# Antibody variants against ribonuclease VapC

The target was the bacterial ribonuclease VapC: MTFLLDTNVISEGFRRFPDHNVIDWLDEVPEESTFISAVTVGEVRKGIEKLPLGRRRRNLEVWLVESLVPRFEGRILAVDAAVADLWGRTLAACQANGRPVDPIDTQIGATALCYELTLATRNLADFAPMGVELFNPWGVEA

We started from this antibody Fv, its heavy chain (HC) and light chain (LC) each numbered sequentially: VH: QVQLVQSGAEVKKPGASVKVSCKAFGYEFAYRHIHWVRQAPGQGLEWVGWIPPIIGETNYAQKFQGRVTMTRDTSISTAYMELSRLRSDDTAVYYCARARVKDKSLDIWGQGTMVTVSS VL: DIQMTQSPSSVSASVGDRVTIACRASESISKGLNWYQQRPGKAPQLLIYAASSLESGVPSRFSGSGSGTDFTLTINSLQPEDFATYYCQQDYTETFTFGGGTKLEIK

This is the structural model for those sequences.
């Protein structure tokens, strides 16, 4: 089974005390079976740029450039024409069904659909209208 | 196989600094806390502090505030502890240990690094 | 800081005996207590976490109990490999604290 990791899975490590179900799952899944969207790299960078200048921001910048991106070399999926076409179709279909979805989330969802990946995310409800295979590594939310 | 491998023994003079390294194998280093614990010869365990590797926001035992610096390099899965202004009573074995996420217990320990401070 | 007091500081016992080691916290730590075994010249090893949960691979003759301020480690039917030093440690606060240790010696 192959996974596209949503931004919230990646950013769980930013928490001082991350959820153990997520971290344990990331240790169990084969590294080569995990992918991220180029959009996720952008979302992580955006979150870093919103932080005040200081030690936390510098530490996250170093981790992004020197650890995260190199770790996923060859496994960072671009929003190319095929993904973008599917994104547009998915967004329009969800809107037509009265199920509005976030355009950035839909790019991630369309990437998972295009590459036939299971999307690992906390936000099952946000992606459910898209028809993508979903997995919540947090388990059952309270 | 999950393990922590520490740098070799050090002999230092009073007033110097020492930096001990701890390299992680077999798990995603960036997502789990690293603790440092020391043990003077014939004595009990003494907690020194911890570091969360991604965010780097350390916490130190009050006794070591101002003398200890914990750092890491996530690109090589390595944690570091530096202790400055060494005294003879800093002579100890220094351990790194990984904290379990669920319950914060120290489930994996390094082999220890003997630091000897003598004039 | 939360202070952890272990008793006794040492105990002599025979193979087959039942041994109980106590640990007291200076204030409530709920179930945030761990037990470690350390053999001479070796790094500590986790035995018990969350006061009473047995770490994987630890023999069932080890058990932990307690909550709040008073905790015990019990070893039923002591084996030759159990002669070591035992430490309690609180993880309830972000600044961990170890007990002073209990040395278990063969009689």
């Amino acid at each position: 089974m192959t996974f596209l990791l949503d931004t919230n899975v990646i950013s769980e490590g930013f928490r001082r005390f991350p959820d153990h179900n997520v971290i344990d799952w990331l240790d169990e899944v084969p590294e080569e079976s995990t992918f991220i969207s180029a959009v996720t790299v952008g979302e992580v960078r955006k979150g870093i740029e919103k932080l005040p200048l200081g030690r936390r921001r510098r530490n996250l910048e170093v981790w992004l450039v020197e650890s995260l991106v190199p770790r996923f070399e060859g496994r960072i999926l671009a929003v190319d024409a095929a993904v973008a076409d599917l994104w547009g179709r998915t967004l329009a279909a969800c809107q037509a069904n009265g199920r509005p979805v976030d355009p950035i989330d839909t790019q991630i969802g369309a990437t998972a659909l295009c590459y036939e990946l299971t999307l690992a995310t906390r936000n099952l409800a946000d992606f459910a209208p898209m028809g993508v295979e979903l997995f919540n590594p947090w388990g059952v939310e309270a | 196989q999950v393990q922590l491998v520490q740098s070799g023994a050090e002999v230092k003079k009073p007033g110097a600094s020492v930096k001990v390294s701890c390299k992680a194998f077999g798990y995603e280093f960036a997502y789990r806390h690293i603790h440092w614990v020391r043990q003077a010869p014939g004595q009990g365990l003494e907690w020194v502090g911890w570091i969360p590797p991604i965010i780097g926001e350390t916490n130190y035992a009050q006794k070591f505030q101002g003398r200890v610096t914990m750092t890491r390099d996530t690109s090589i899965s390595t944690a570091y502890m530096e202790l400055s202004r060494l005294r003879s009573d800093d002579t100890a074995v220094y351990y790194c240990a990984r904290a379990r996420v669920k319950d914060k217990s120290l489930d994996i320990w390094g082999q220890g690094t003997m630091v000897t401070v003598s004039s | 800081d939360i202070q952890m007091t272990q008793s006794p500081s040492s105990v002599s016992a025979s193979v087959g005996d039942r041994v109980t080691i106590a640990c007291r916290a200076s204030e409530s730590i709920s179930k945030g207590l761990n037990w470690y075994q350390q053999r001479p010249g070796k790094a500590p090893q986790l035995l018990i976490y969350a006061a009473s949960s047995l770490e994987s691979g630890v023999p069932s003759r080890f058990s932990g109990s307690g909550s709040g301020t008073d905790f015990t480690l019990t070893i039923n039917s002591l084996q030759p490999e159990d002669f070591a030093t035992y430490y309690c440690q609180q993880d309830y606060t972000e600044t961990f604290t170890f007990g002073g240790g209990t040395k278990l010696e063969i009689k």

Every structure and every effect on binding came from computational prediction, not measurement.

## CDR-H2 beside target F14 and R16

The first design, HC I55→Y in CDR-H2, was predicted to weaken binding greatly. The isoleucine had rested against target F14 and R16, with a backbone hydrogen bond to target N59. The tyrosine variant could not be placed reliably on VapC, so no new contacts explained the loss. The starting antibody remained the template, the best design so far and the basis for the next.

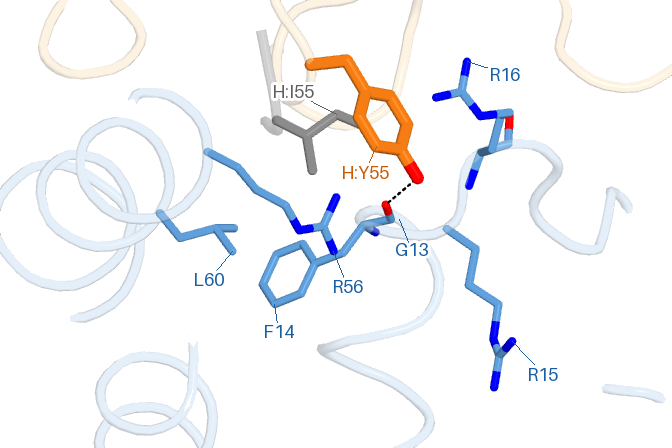
HC I55→Y near target F14, R16, R56 and L60, with the old side chain gray, the new one orange and target residues blue. Each close-up shows one of several predicted models, with close polar atoms joined by dashes; the discussion ignores those that don't recur across predictions.

Next came HC I55→M with HC T58→I, and the modelled interface deteriorated sharply. HC T58 had made no stable contact, which pointed to the flexible methionine at position 55, but the mutations were not separated and the binding mode was uncertain.

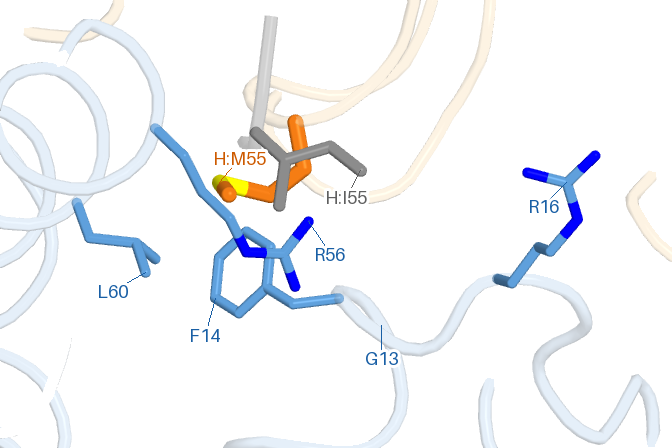
HC I55→M beside target F14, R16, R56 and L60.

Pairing HC W50→D with HC I55→Q was predicted to be very damaging. The tryptophan had lain against target R16 and F17. Making both CDR-H2 side chains polar may have removed too much packing surface, although no dependable model showed it.

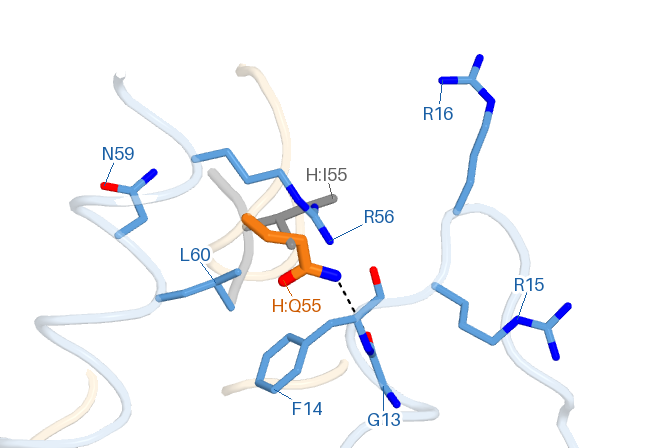
HC I55→Q among target F14, R16, N59 and L60.

## CDR-H3 and CDR-H2, from target F14 to I23

HC V101→A, in CDR-H3, outperformed the template in silico. Valine had touched target P18, H20 and I23, while alanine kept only the last two. Elsewhere, HC E57 lost a backbone hydrogen bond to target R16. These losses did not explain the gain, but the design became our template.

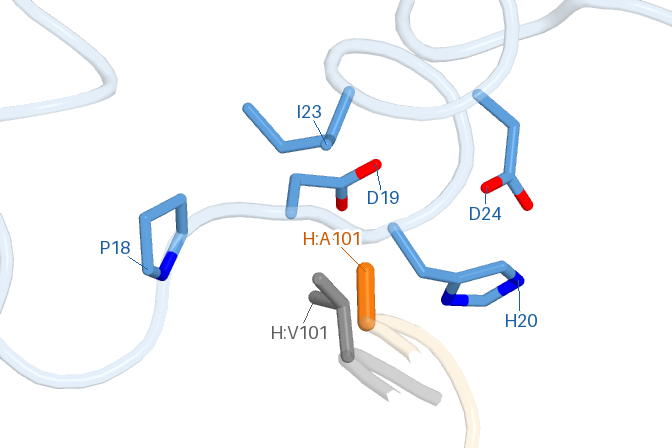
HC V101→A next to target P18, H20 and I23.

On this background, HC I55→Y was again predicted to weaken binding severely. No reliable arrangement replaced the isoleucine's packing on target F14 and R16, so the alanine in CDR-H3 had not rescued this mutation.

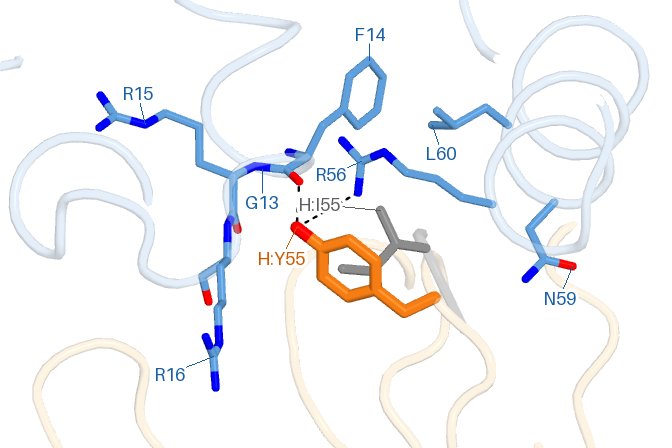
HC I55→Y with target F14, R16, R56, N59 and L60.

With HC W50→Q and HC K102→Y, the modelled interface deteriorated markedly. One mutation removed the CDR-H2 ring beside target R16 and F17, and the other replaced the CDR-H3 lysine lying against target H20. The complex was too uncertain for us to divide the blame.

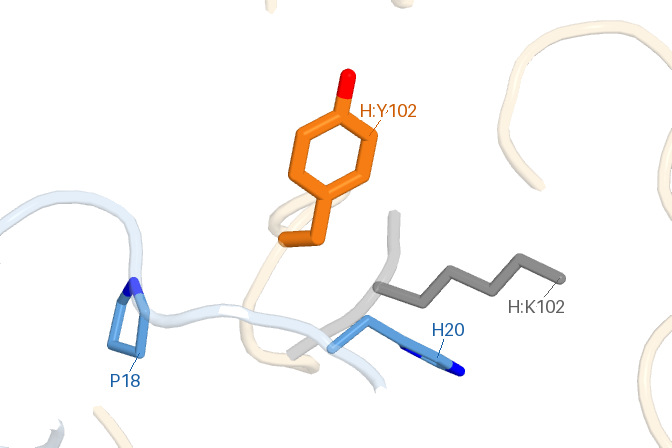
HC K102→Y near target P18 and H20.

HC E57→D, in CDR-H2, underperformed by a wide margin in silico. Glutamate had formed salt bridges with target R16 and R56. Aspartate kept the charge but was one carbon shorter, so reach may have mattered in this version of the loop. Without a trustworthy placement, that remained a guess.

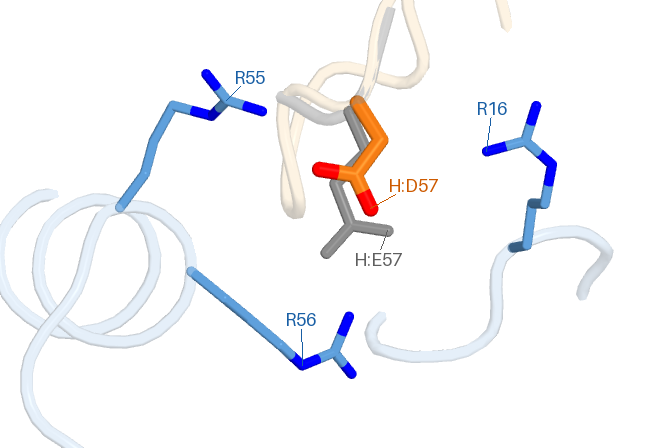
HC E57→D with target R16, R55 and R56.

## CDR-H1 and its neighbours, around target D27 and F14

A design combining HC R32→Y, HC I55→E and HC K102→I was predicted to be highly damaging. The CDR-H1 arginine had leaned on target I23 and formed salt bridges with target D24 and D27, which tyrosine could not supply. The other mutations put a charge where isoleucine had met target F14 and replaced the lysine beside target H20. Any of them could have contributed, and the new contacts were unresolved.

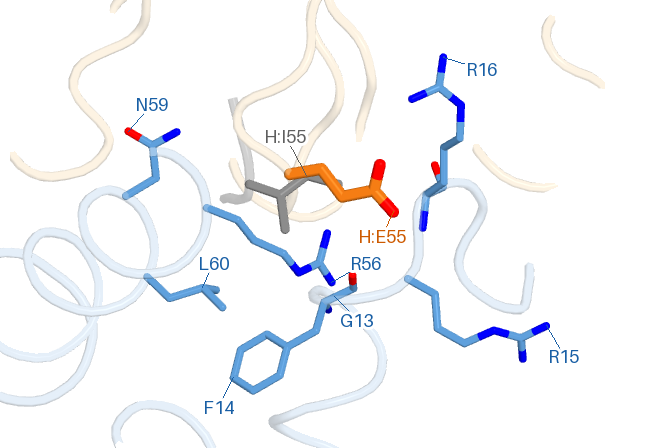
HC I55→E, overlaid on the template's pose, near target F14, R16, R56 and L60.

Then came HC E28→W, HC I55→Y and HC E57→D, and the modelled interface improved greatly. In CDR-H1, the glutamate had paired with target R71 but sat near the like-charged target E31. Tryptophan kept the backbone hydrogen bond to target D27, bonded to the backbone of target L26, and spread across target L26, D27, L68, R71 and F72, a largely hydrophobic patch suited to a broad ring.

HC Y55 gave up target R16 to lie against target F14, R56 and L60. It hydrogen-bonded to target R56 and the F14 backbone, and retained the link to target N59. HC D57 kept only the salt bridge to target R16. Around them, HC Y27, Y31 and I54 gained packing on target D27, W63 and L60, respectively, while some contacts with target F17 and G13 disappeared.

Both CDR-H2 mutations had been unfavorable alone, so either tryptophan outweighed them or they fitted differently in combination. All three went into the new template.

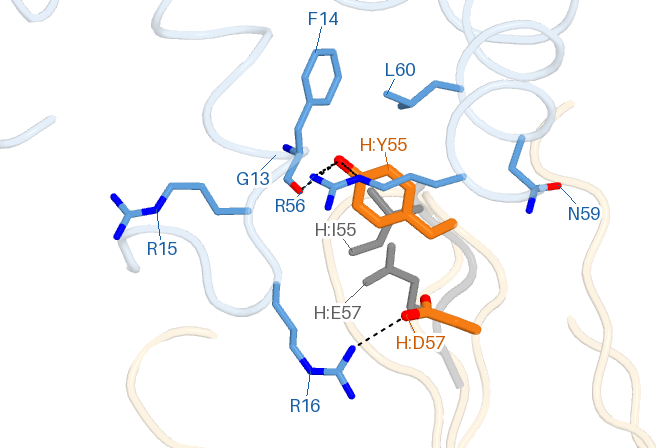
HC I55→Y and HC E57→D among target F14, R16, R56, N59 and L60.

HC R32→G with LC E94→K was predicted to weaken binding drastically. Glycine removed the side chain that had paired with target D24 and D27, while lysine reversed a CDR-L3 charge that had paired with target R16. Lost charge pairing was a plausible cause, though no credible complex emerged.

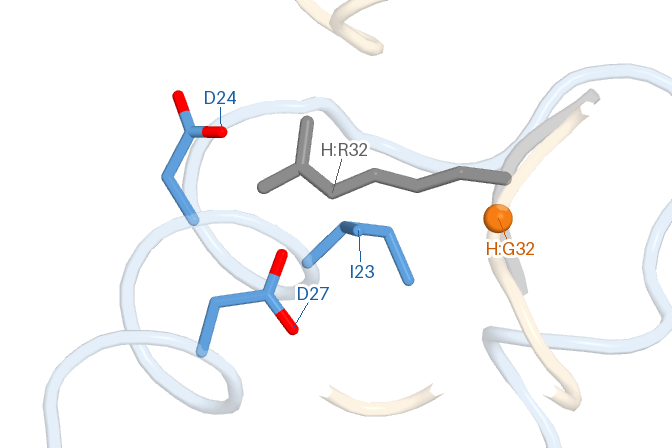
HC R32→G beside target I23, D24 and D27.

The design carrying HC H33→Y, HC Y55→D and LC E94→D underperformed in silico. The CDR-H1 histidine had touched target F17 and bonded to the backbone of target R16, whereas tyrosine held no lasting contact. The shorter LC D94 lost the bridge to target R16. HC D55 gained a salt bridge to target R56 but surrendered the ring's packing, and that one new pair apparently could not cover the combined losses.

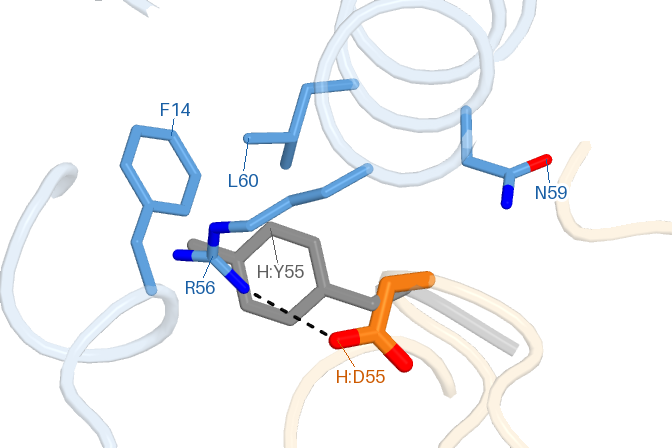
HC Y55→D near target F14, R56, N59 and L60.

Under HC Y27→K, HC W50→D and HC Y55→Q, the modelled interface deteriorated steeply. HC K27 still touched target D27 and added hydrogen bonds to the backbone of target D27 and V29. HC D50, however, let go of target R16, and HC Q55 kept the tyrosine's packing partners but lost its bonds to target R56 and N59. HC W28 also lost its hold on target D27. Gains near target R16 and P18 seemingly did not compensate.

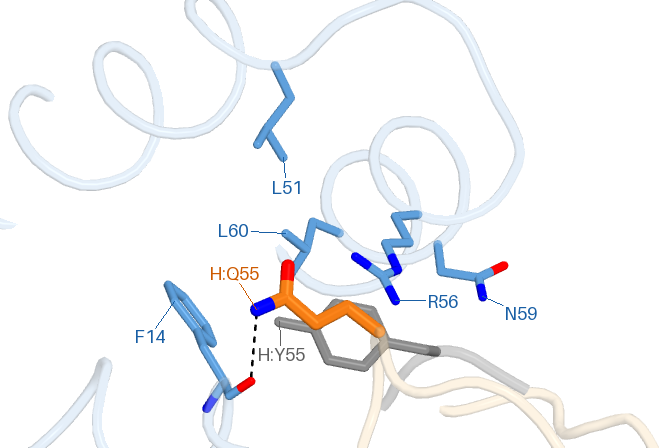
HC Y55→Q with target F14, R56, N59 and L60.

HC G26→Y was predicted to be tolerated, with essentially no change. This CDR-H1 glycine had only grazed target D27, and tyrosine found no regular partner, suggesting a position at the edge of the site. The template kept its glycine.

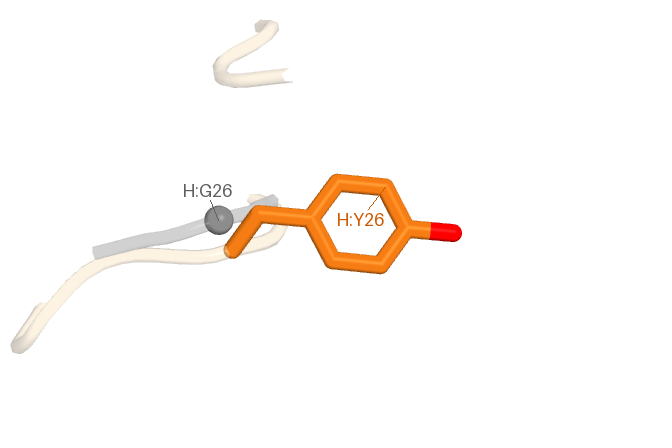
HC G26→Y, with no target residue near enough to be drawn.

## CDR-H2 and CDR-H3, near target R55 and P18

Together, HC I54→L, HC D57→L and HC K102→T were predicted to be strongly damaging. HC L54 preserved the contacts with target F14, L60 and W63, while HC T102 shifted from target H20 to F17 and P18. HC L57 lost the salt bridge to target R16 and merely brushed target R55. Removing an acid from among arginines seemed the likeliest cost, though it was not isolated.

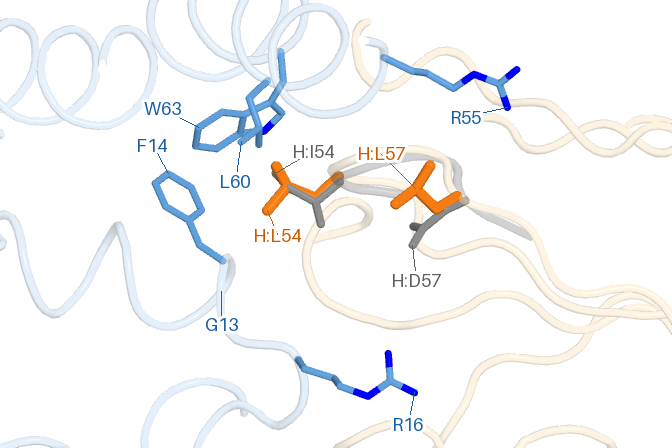
HC I54→L and HC D57→L near target F14, R16, R55, L60 and W63.

HC P52→Q with HC A101→V was predicted to strengthen binding. The CDR-H2 proline had made no stable contact, and glutamine only skimmed target R56. Nearby, however, HC D57 gained salt bridges to target R55 and R56, and HC Y55 exchanged its hydrogen bond to target R56 for a backbone bond to target R55. Valine recovered target P18 alongside H20 and I23. Because alanine had earlier outperformed valine, a loop adjustment on losing proline was a reasonable but untested explanation. Both mutations were kept.

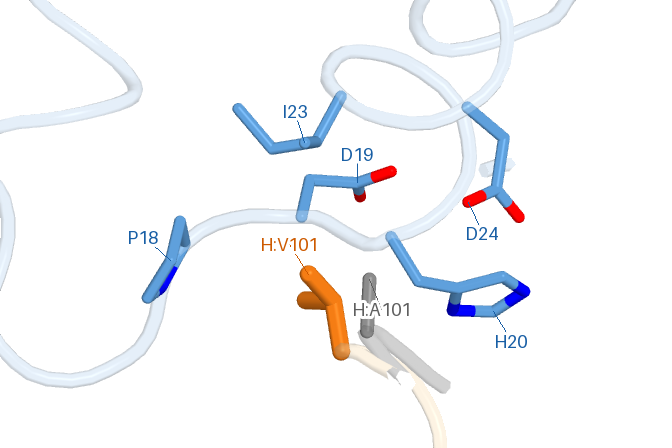
HC A101→V beside target P18, H20 and I23.

## The whole interface

That design was the best overall and far outperformed the start in silico, differing from it by HC E28→W, P52→Q, I55→Y and E57→D: VH: QVQLVQSGAEVKKPGASVKVSCKAFGYWFAYRHIHWVRQAPGQGLEWVGWIQPIYGDTNYAQKFQGRVTMTRDTSISTAYMELSRLRSDDTAVYYCARARVKDKSLDIWGQGTMVTVSS VL: DIQMTQSPSSVSASVGDRVTIACRASESISKGLNWYQQRPGKAPQLLIYAASSLESGVPSRFSGSGSGTDFTLTINSLQPEDFATYYCQQDYTETFTFGGGTKLEIK

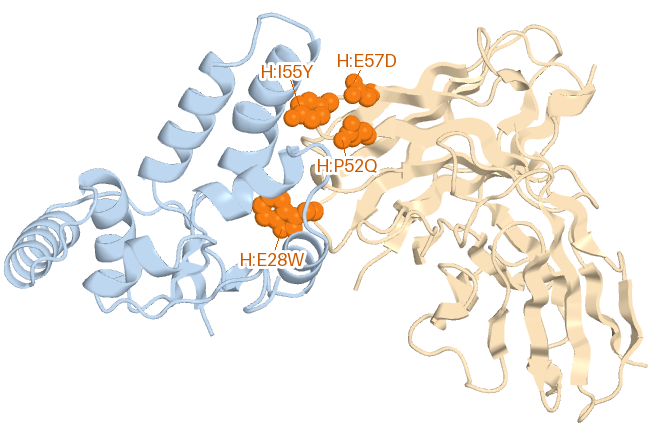
The final complex, with VapC pale blue, the antibody pale orange and the side chains that differ from the start as orange spheres.

So what did VapC want from a binder? The predictions favored an interface carried by the heavy chain. In CDR-H1, that meant a large aromatic at HC 28 against target L26, L68 and F72, tyrosine at HC 31 near target F14 and I23, and arginine at HC 32 facing target D24 and D27. In CDR-H2, it meant a hydrophobic HC 54 against target F14, L60 and W63, tyrosine at HC 55, and an acid at HC 57 facing target R55 and R56. CDR-H3 supplied a small nonpolar HC 101 and lysine at HC 102, both beside target H20.

The predictions disfavored designs that removed those charge pairs, put methionine, glutamine or an acid at HC 55, or made HC W50 polar, although all of these changes came with other mutations. Context mattered too: HC Y55 and D57 were favored when they arrived together with HC W28, and each was predicted to be damaging alone.